Client: The target is a bacterial FERM domain-containing protein: MLDIERQAMQMLLAGDHPALETLRQQFEQCHVLARDITDVGFFATFEVRRDAPRIHSRQRLVIGDVCADVERLADGCGFLLFVDDGLLQMLECHLWGGDSLPPNARYTRFYYVHRRPPPRVTKTQKRDVEALYSLLEM

The starting nanobody, numbered sequentially along its chain, is: QVQLQESGGGLVQAGGSLRLSCAASGNIVRIKIMGWYRQAPGKEREFVAGISQTDEPVADSVKGRFTISRDNAKNTVYLQMNSLKPEDTAVYYCAAIVTGGRRRYWGQGTQVTVSS

Computed backbone of the complex, before any changes:
């Protein structure tokens, strides 16, 4: 598990909700099955234990309210956490700016974004838990 | 595999509005992230606005004035530019990241000129 993956997942899975508690249990016991680093970001595919508890929702769930600054890049990145069939599937990082991801990129500041109501709120350490919990209960 | 074509640029007076379009063709089901970028003469290309499954960031320099949106039926992304300033004069580029793609695919650009 890379430090960037651990840091992003810690923020993505933060909160006091039964679904998040279940996903944290999955994460503690999971392995990174595959990793792909590209000019525009990276992917980390998870392998969750077969006996791990699943969240109740079996539909595809995407948690995407975590961003980070990237050293030497102006516009940073966003993260997407995919949950499928109640299990952690994949973490994706994507750059917003037009520059390529530098070798050995350093991610220097993690923060939440709030999408609603406009305008978009950025660089906050306070998660919009109402929006998140509504997503988790769908 | 993916082709992007910008349109809607032109000459406009300061305070005016323009709507840029980016029409995607080819293997469009793989497009996961799109964005608008601009480059003024003698300056580096800068991010303007992006759109993903969950987020629509806008650069601070255009916040409150520019809005990105998507029409999935037409495979088209729009940049609504209001309250235009001479500083917004640039070539505007659309770009996309596709599933499994390792780089951005770029359009050819469209010129926006804002006169004072």
């Amino acid at each position: 598990m890379l430090d960037i993956e651990r840091q992003a997942m810690q923020m993505l899975l933060a909160g006091d909700h039964p679904a998040l508690e279940t996903l944290r249990q999955q994460f503690e016991q999971c392995h990174v099955l595959a990793r792909d680093i590209t000019d525009v970001g990276f992917f980390a595919t998870f392998e969750v234990r077969r006996d791990a508890p699943r969240i109740h929702s079996r539909q595809r769930l995407v948690i995407g309210d975590v961003c980070a600054d990237v050293e030497r890049l102006a516009d940073g990145c966003g993260f997407l956490l995919f949950v499928d069939d109640g299990l952690l599937q994949m973490l994706e990082c994507h750059l917003w700016g037009g520059d390529s991801l530098p070798p050995n990129a350093r991610y220097t500041r993690f923060y939440y974004v709030h999408r609603r109501p406009p305008p978009r709120v950025t660089k906050t350490q306070k998660r919009d838990v109402e929006a998140l919990y509504s997503l988790l209960e769908m | 595999q993916v082709q992007l074509q910008e349109s809607g640029g032109g000459l406009v007076q300061a305070g005016g509005s323009l709507r840029l379009s980016c029409a995607a063709s080819g293997n469009i089901v793989r497009i996961k992230i799109m964005g608008w970028y601009r480059q003024a003469p003698g300056k580096e290309r800068e991010f303007v606005a992006g759109i993903s499954q969950t987020d629509e960031p806008v650069a601070d320099s255009v916040k409150g004035r520019f809005t990105i949106s998507r029409d999935n039926a037409k495979n088209t992304v729009y940049l609504q530019m209001n309250s235009l300033k001479p500083e917004d004069t640039a070539v505007y580029y659309c770009a996309a990241i596709v599933t499994g793609g390792r780089r951005r695919y770029w359009g050819q650009g469209t010129q926006v000129t804002v006169s004072s």

Consultant: Every structure and outcome here is a computed prediction, with no binding measurements behind it.

Client: What does D55I do, in the binder's CDR2? D55 forms a salt bridge with the target's R120.

Consultant: The predicted effect is positive, so this variant becomes the incumbent, the best design so far. I55 lies against the target's W96 and V113, while binder E56 gains a salt bridge to target R115. Covering that hydrophobic patch probably outweighs the lost charge pair.

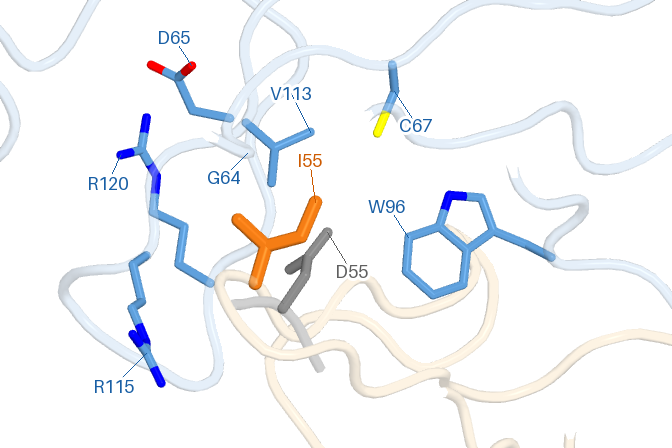
D55I near target W96, V113 and R120, with the old side chain gray, the new one orange and target residues blue. Here and below, any dashes link polar atoms that lie close in one sampled model; the description keeps to bonds found in a majority of the models.

Client: How about K32L, T54V, V58Y and R104D together? K32 pairs with target E92, T54 contacts G64, L80 and R115, V58 grazes V121, and R104 hydrogen-bonds to the L95 and G97 backbone.

Consultant: They are predicted to be strongly deleterious. No reliable binding mode emerges, so no single mutation can be blamed, although aspartate cannot donate arginine's hydrogen bonds.

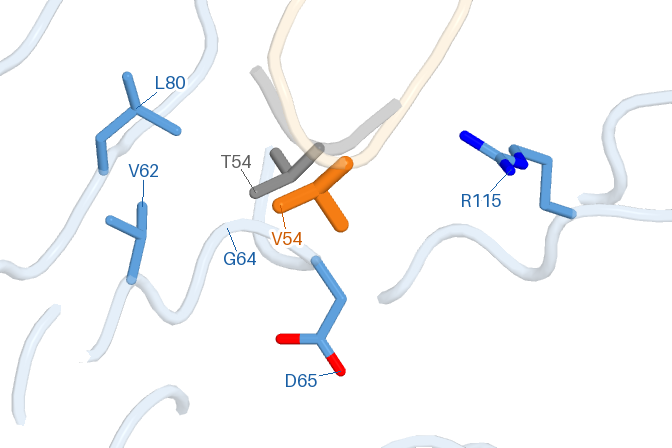
T54V with target G64, L80 and R115.

Client: And S52G in CDR2? S52 only brushes the target's L80, H94 and W96.

Consultant: The predicted effect is strongly negative. G52 just grazes W96, and binder T54 loses target L80. Such small contact changes hardly explain it; glycine may make the loop too flexible.

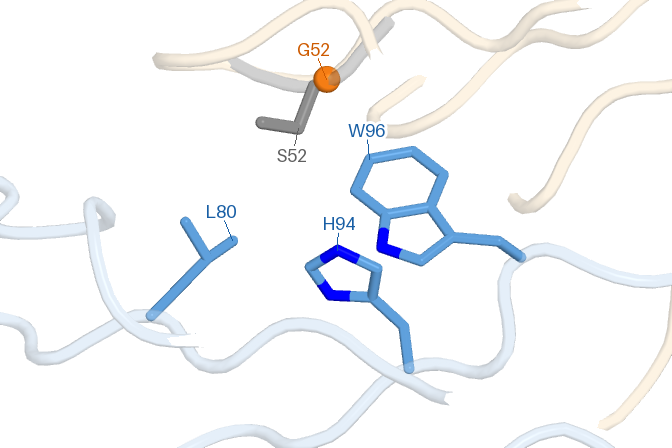
S52G with target L80, H94 and W96.

Client: What about T54V alone? T54 touches target G64 and L80 and hydrogen-bonds to G64 and R115.

Consultant: It is predicted to be neutral, and the incumbent stays. V54 keeps only the G64 packing, so threonine's other contacts seem dispensable.

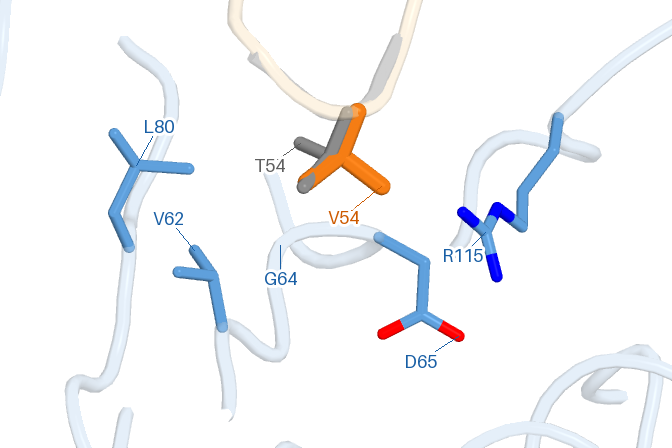
T54V with target V62, G64 and L80.

Client: In CDR3, I97 rests on the target's V40. How does I97L fare?

Consultant: That mutation is predicted to be deleterious. L97 still reaches V40, but binder K32 loses its salt bridge to target E92. Leucine's different branching may shift the neighboring loops.

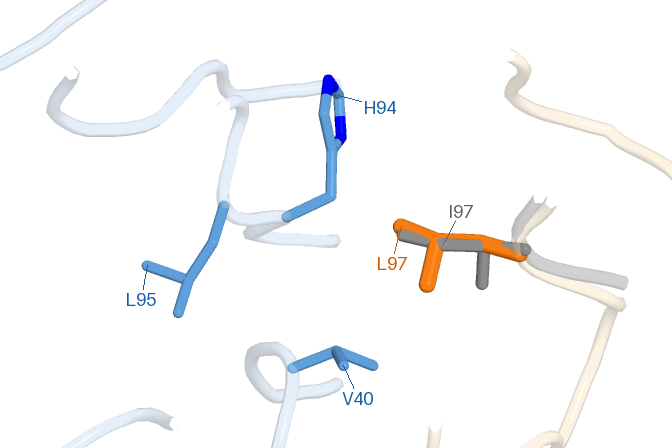
I97L with target V40, H94 and L95.

Client: What of K32L, I33A, P57M and R104P? On the target, K32 pairs with E92, I33 covers H94 and W96, P57 meets W96, and R104 contacts V40, L95 and G97.

Consultant: The predicted effect is negative. L32 adds F43 and M57 adds K123, but A33 scarcely reaches H94, and P104 retains only V40. Lost aromatic packing and hydrogen bonds may both contribute.

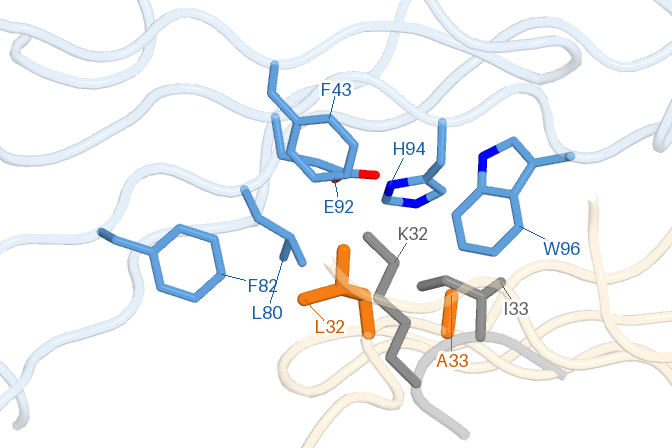
K32L and I33A with target F43, E92, H94 and W96.

Client: And Q53L, T54V, I97R and R102T? Q53 skims target V62, L80, F82 and R115, T54 bonds to G64, I97 touches V40, and R102 grips D36 through D39.

Consultant: This variant is predicted to be strongly deleterious. L53 packs against V62 and F82, V54 against V62 and G64, and R97 against V40 and H94, while T102 keeps only T38. A charge beside V40 and a weakened CDR3 grip are plausible causes, neither isolated.

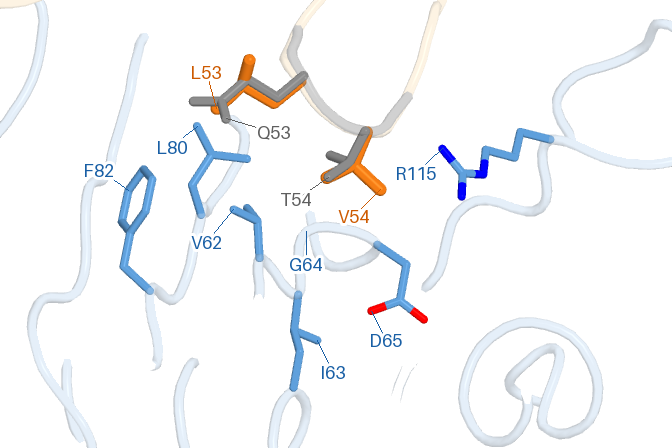
T54V and Q53L with target V62, G64 and F82.

Client: What happens with S52D, given serine's faint contact with target L80, H94 and W96?

Consultant: The predicted effect is neutral. D52 hydrogen-bonds to H94 and lies against W96, but the cost of partly burying a charge may cancel the gain.

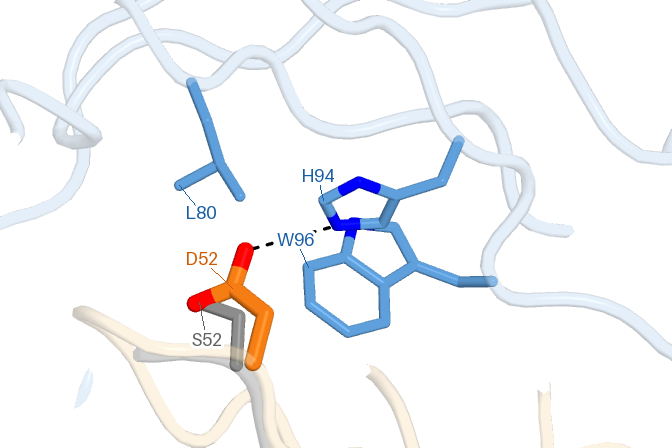
S52D with target L80, H94 and W96.

Client: G100 in CDR3 makes no lasting target contact. What does G100R do?

Consultant: It is predicted to be neutral. R100 leans on the target's F43, apparently too little to matter alone.

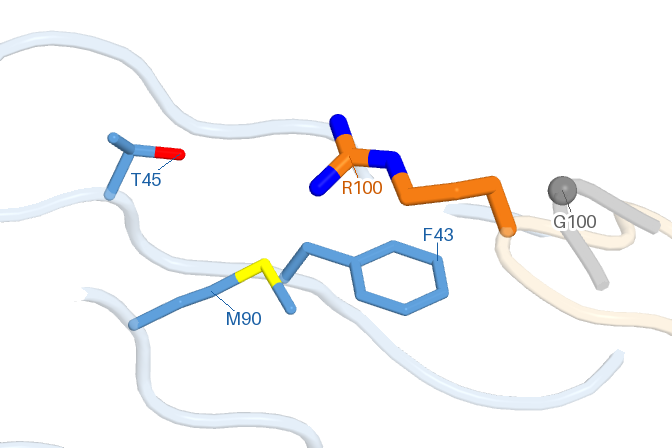
G100R with target F43, T45 and M90.

Client: And R102K? R102 forms a salt bridge with target D36, touches T38, and bonds to the I37 and D39 backbone.

Consultant: The predicted effect is negligible. K102 keeps T38 and the backbone bond to D39, suggesting that the D36 and I37 interactions are expendable.

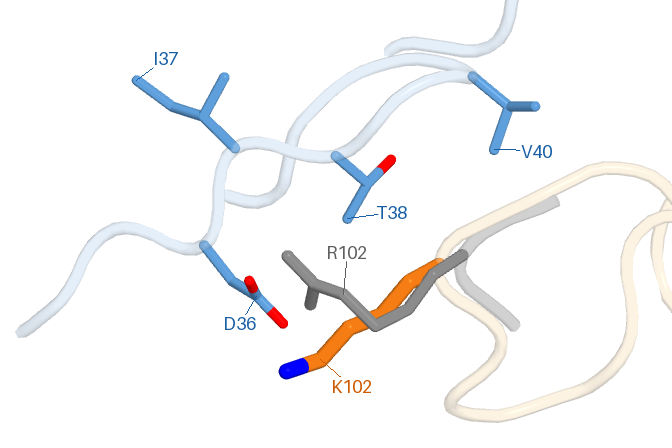
R102K with target D36, I37 and T38.

Client: Its neighbor R103 hardly reaches the target's V40. What about R103S?

Consultant: That is predicted to be neutral. S103 merely skims D39 and V40, so this position probably contributes little.

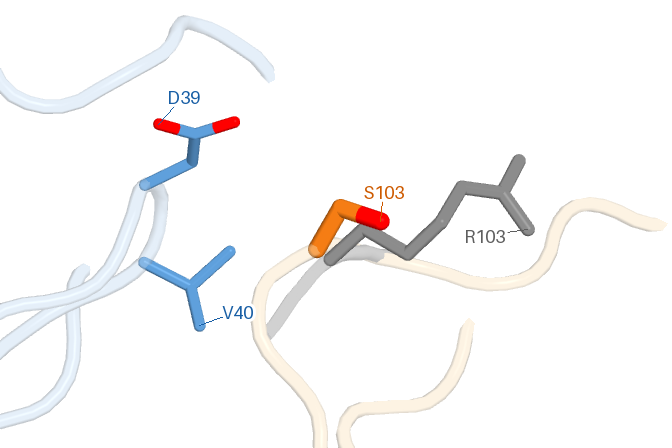
R103S with target D39 and V40.

Client: How do K32I, Q53L, V58Y and G100R fare together? K32 pairs with target E92, Q53 brushes V62, L80, F82 and R115, V58 grazes V121, and G100 has no stable partner.

Consultant: The predicted effect is positive, and all four enter the incumbent. I32 packs against L80 and E92, L53 against V62 and F82, and R100 against F43 and M90, while Y58 grazes P118. Target E92 now hydrogen-bonds with binder T99 and the R100 backbone. Broader coverage of the hydrophobic strands probably helps, though no mutation can take sole credit.

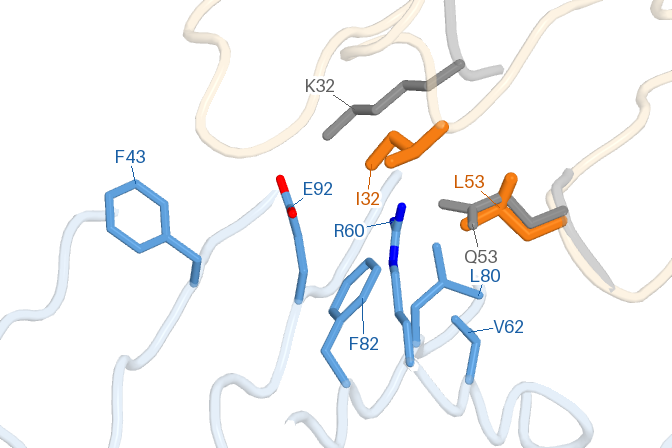
Q53L and K32I with target V62, L80, F82 and E92.

Client: What about P57M alone, in CDR2? P57 sits against the target's W96.

Consultant: It is predicted to be beneficial and joins the incumbent. M57 keeps W96 and extends to K123, while binder L53 gains target L80 and binder Y58 gains target V121. The longer, flexible side chain may let the whole loop settle closer.

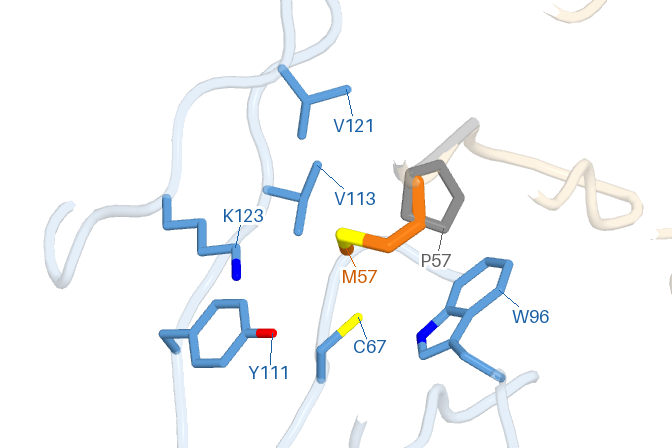
P57M with target W96, V121 and K123.

Client: And I32T, S52A, E56Y and Y58P? I32 contacts target L80 and E92, S52 skims L80, H94 and W96, E56 grazes R115 and V121, and Y58 covers P119 and V121.

Consultant: Together they are predicted to be deleterious. Y56 gains hydrogen bonds to R115 and R120, and A52 meets H94. However, T32 loses L80, P58 loses P119, and binder I33 leaves target W96. The lost hydrophobic packing may outweigh the gains.

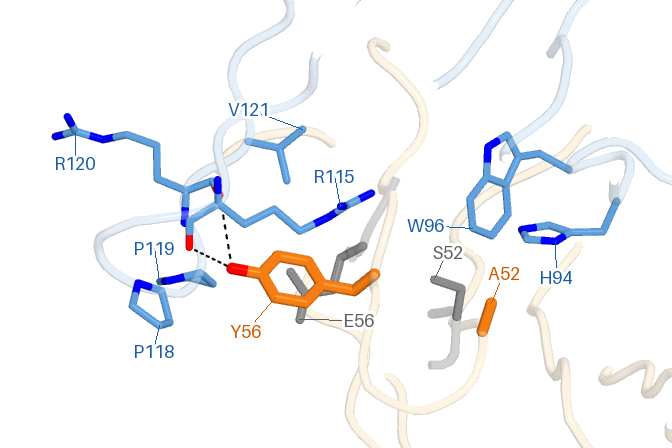
E56Y and S52A with target H94, R115, P119 and V121.

Client: What of S52D, I55T, Y58K and R102N? On the target, S52 brushes H94 and W96, I55 covers W96, V113 and R115, Y58 meets P119 and V121, and R102 holds D36, T38 and D39.

Consultant: Their predicted effect is negative. D52 bonds to H94, but T55 keeps only W96, N102 only T38, and K58 nothing stable. S52D was neutral on an earlier incumbent, so the other three are likelier causes.

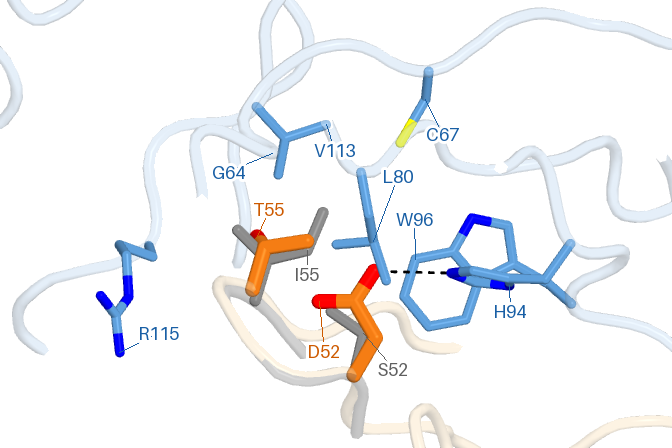
I55T and S52D with target H94, W96 and V113.

Client: How about I33L, G50N, L53I and R102A? I33 contacts target H94 and W96, G50 grazes W96, L53 covers V62, L80 and F82, and R102 holds D36, T38 and D39.

Consultant: The combination is predicted to be strongly deleterious. L33 and I53 keep the same partners, N50 presses on W96, and A102 loses D36. Binder M57 and Y58 lose target K123 and V121, and binder R30 nears the like-charged target R60. Crowding at W96 might displace CDR2, but the cause is not isolated.

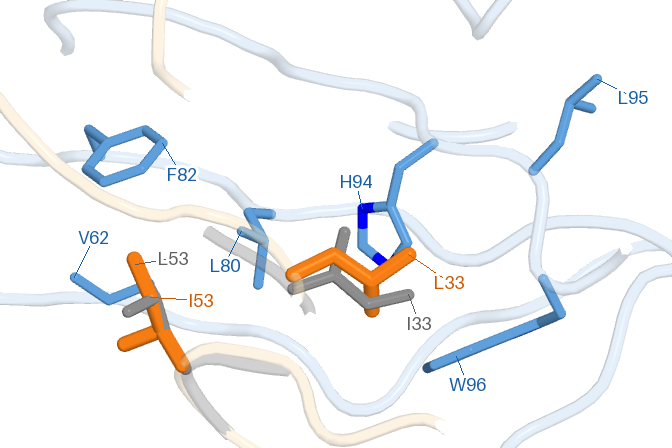
L53I and I33L with target V62, F82, H94 and W96.

Client: What does I97M do, where isoleucine touches the target's V40?

Consultant: It is predicted to be neutral, leaving the incumbent in place. M97 keeps V40 and adds L95, while nearby CDR3 hydrogen bonds rearrange. Unbranched methionine may adapt where leucine does not.

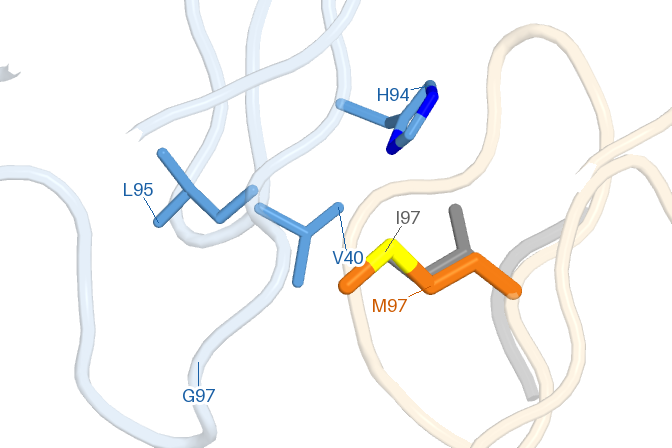
I97M with target V40, H94 and L95.

Client: Which design is best overall, and what does this target want?

Consultant: The best carries K32I, Q53L, D55I, P57M, V58Y and G100R. It is predicted to be far better than the start, with a confidently modelled interface: QVQLQESGGGLVQAGGSLRLSCAASGNIVRIIIMGWYRQAPGKEREFVAGISLTIEMYADSVKGRFTISRDNAKNTVYLQMNSLKPEDTAVYYCAAIVTRGRRRYWGQGTQVTVSS

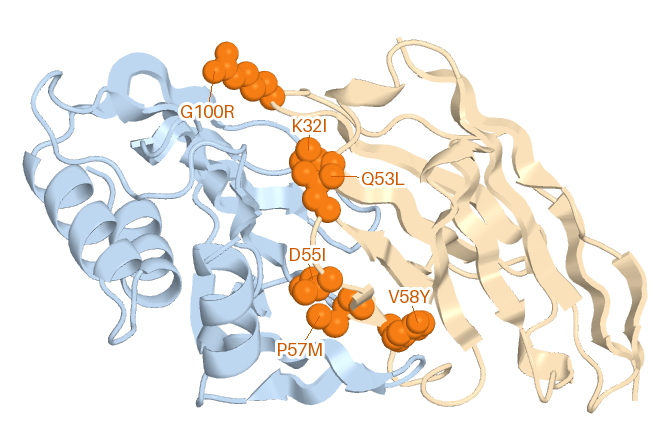
The final complex, with the target pale blue, the binder pale orange and side chains differing from the start as orange spheres.

Consultant: The predictions favor hydrophobic coverage of the target's strands and W96, which binder I33, F47, I55 and M57 surround. The clearest support is for isoleucine at 55 and methionine at 57. Binder I32, L53, Y58 and R100 help as a group, covering target L80, V62, F82, P119, V121, F43 and M90.

In CDR3, the predictions favor isoleucine or methionine at 97 against target V40, and accept arginine or lysine at 102. Binder Y37 and R104 supply hydrogen bonds to the target backbone from L95 to G97, while 54 tolerates valine and 103 serine.

They disfavor glycine at 52 and leucine at 97. Less certainly, since these changes come only in combinations, avoid shrinking 33, 55 or 102, enlarging 50, placing a charge at 97, or replacing R104.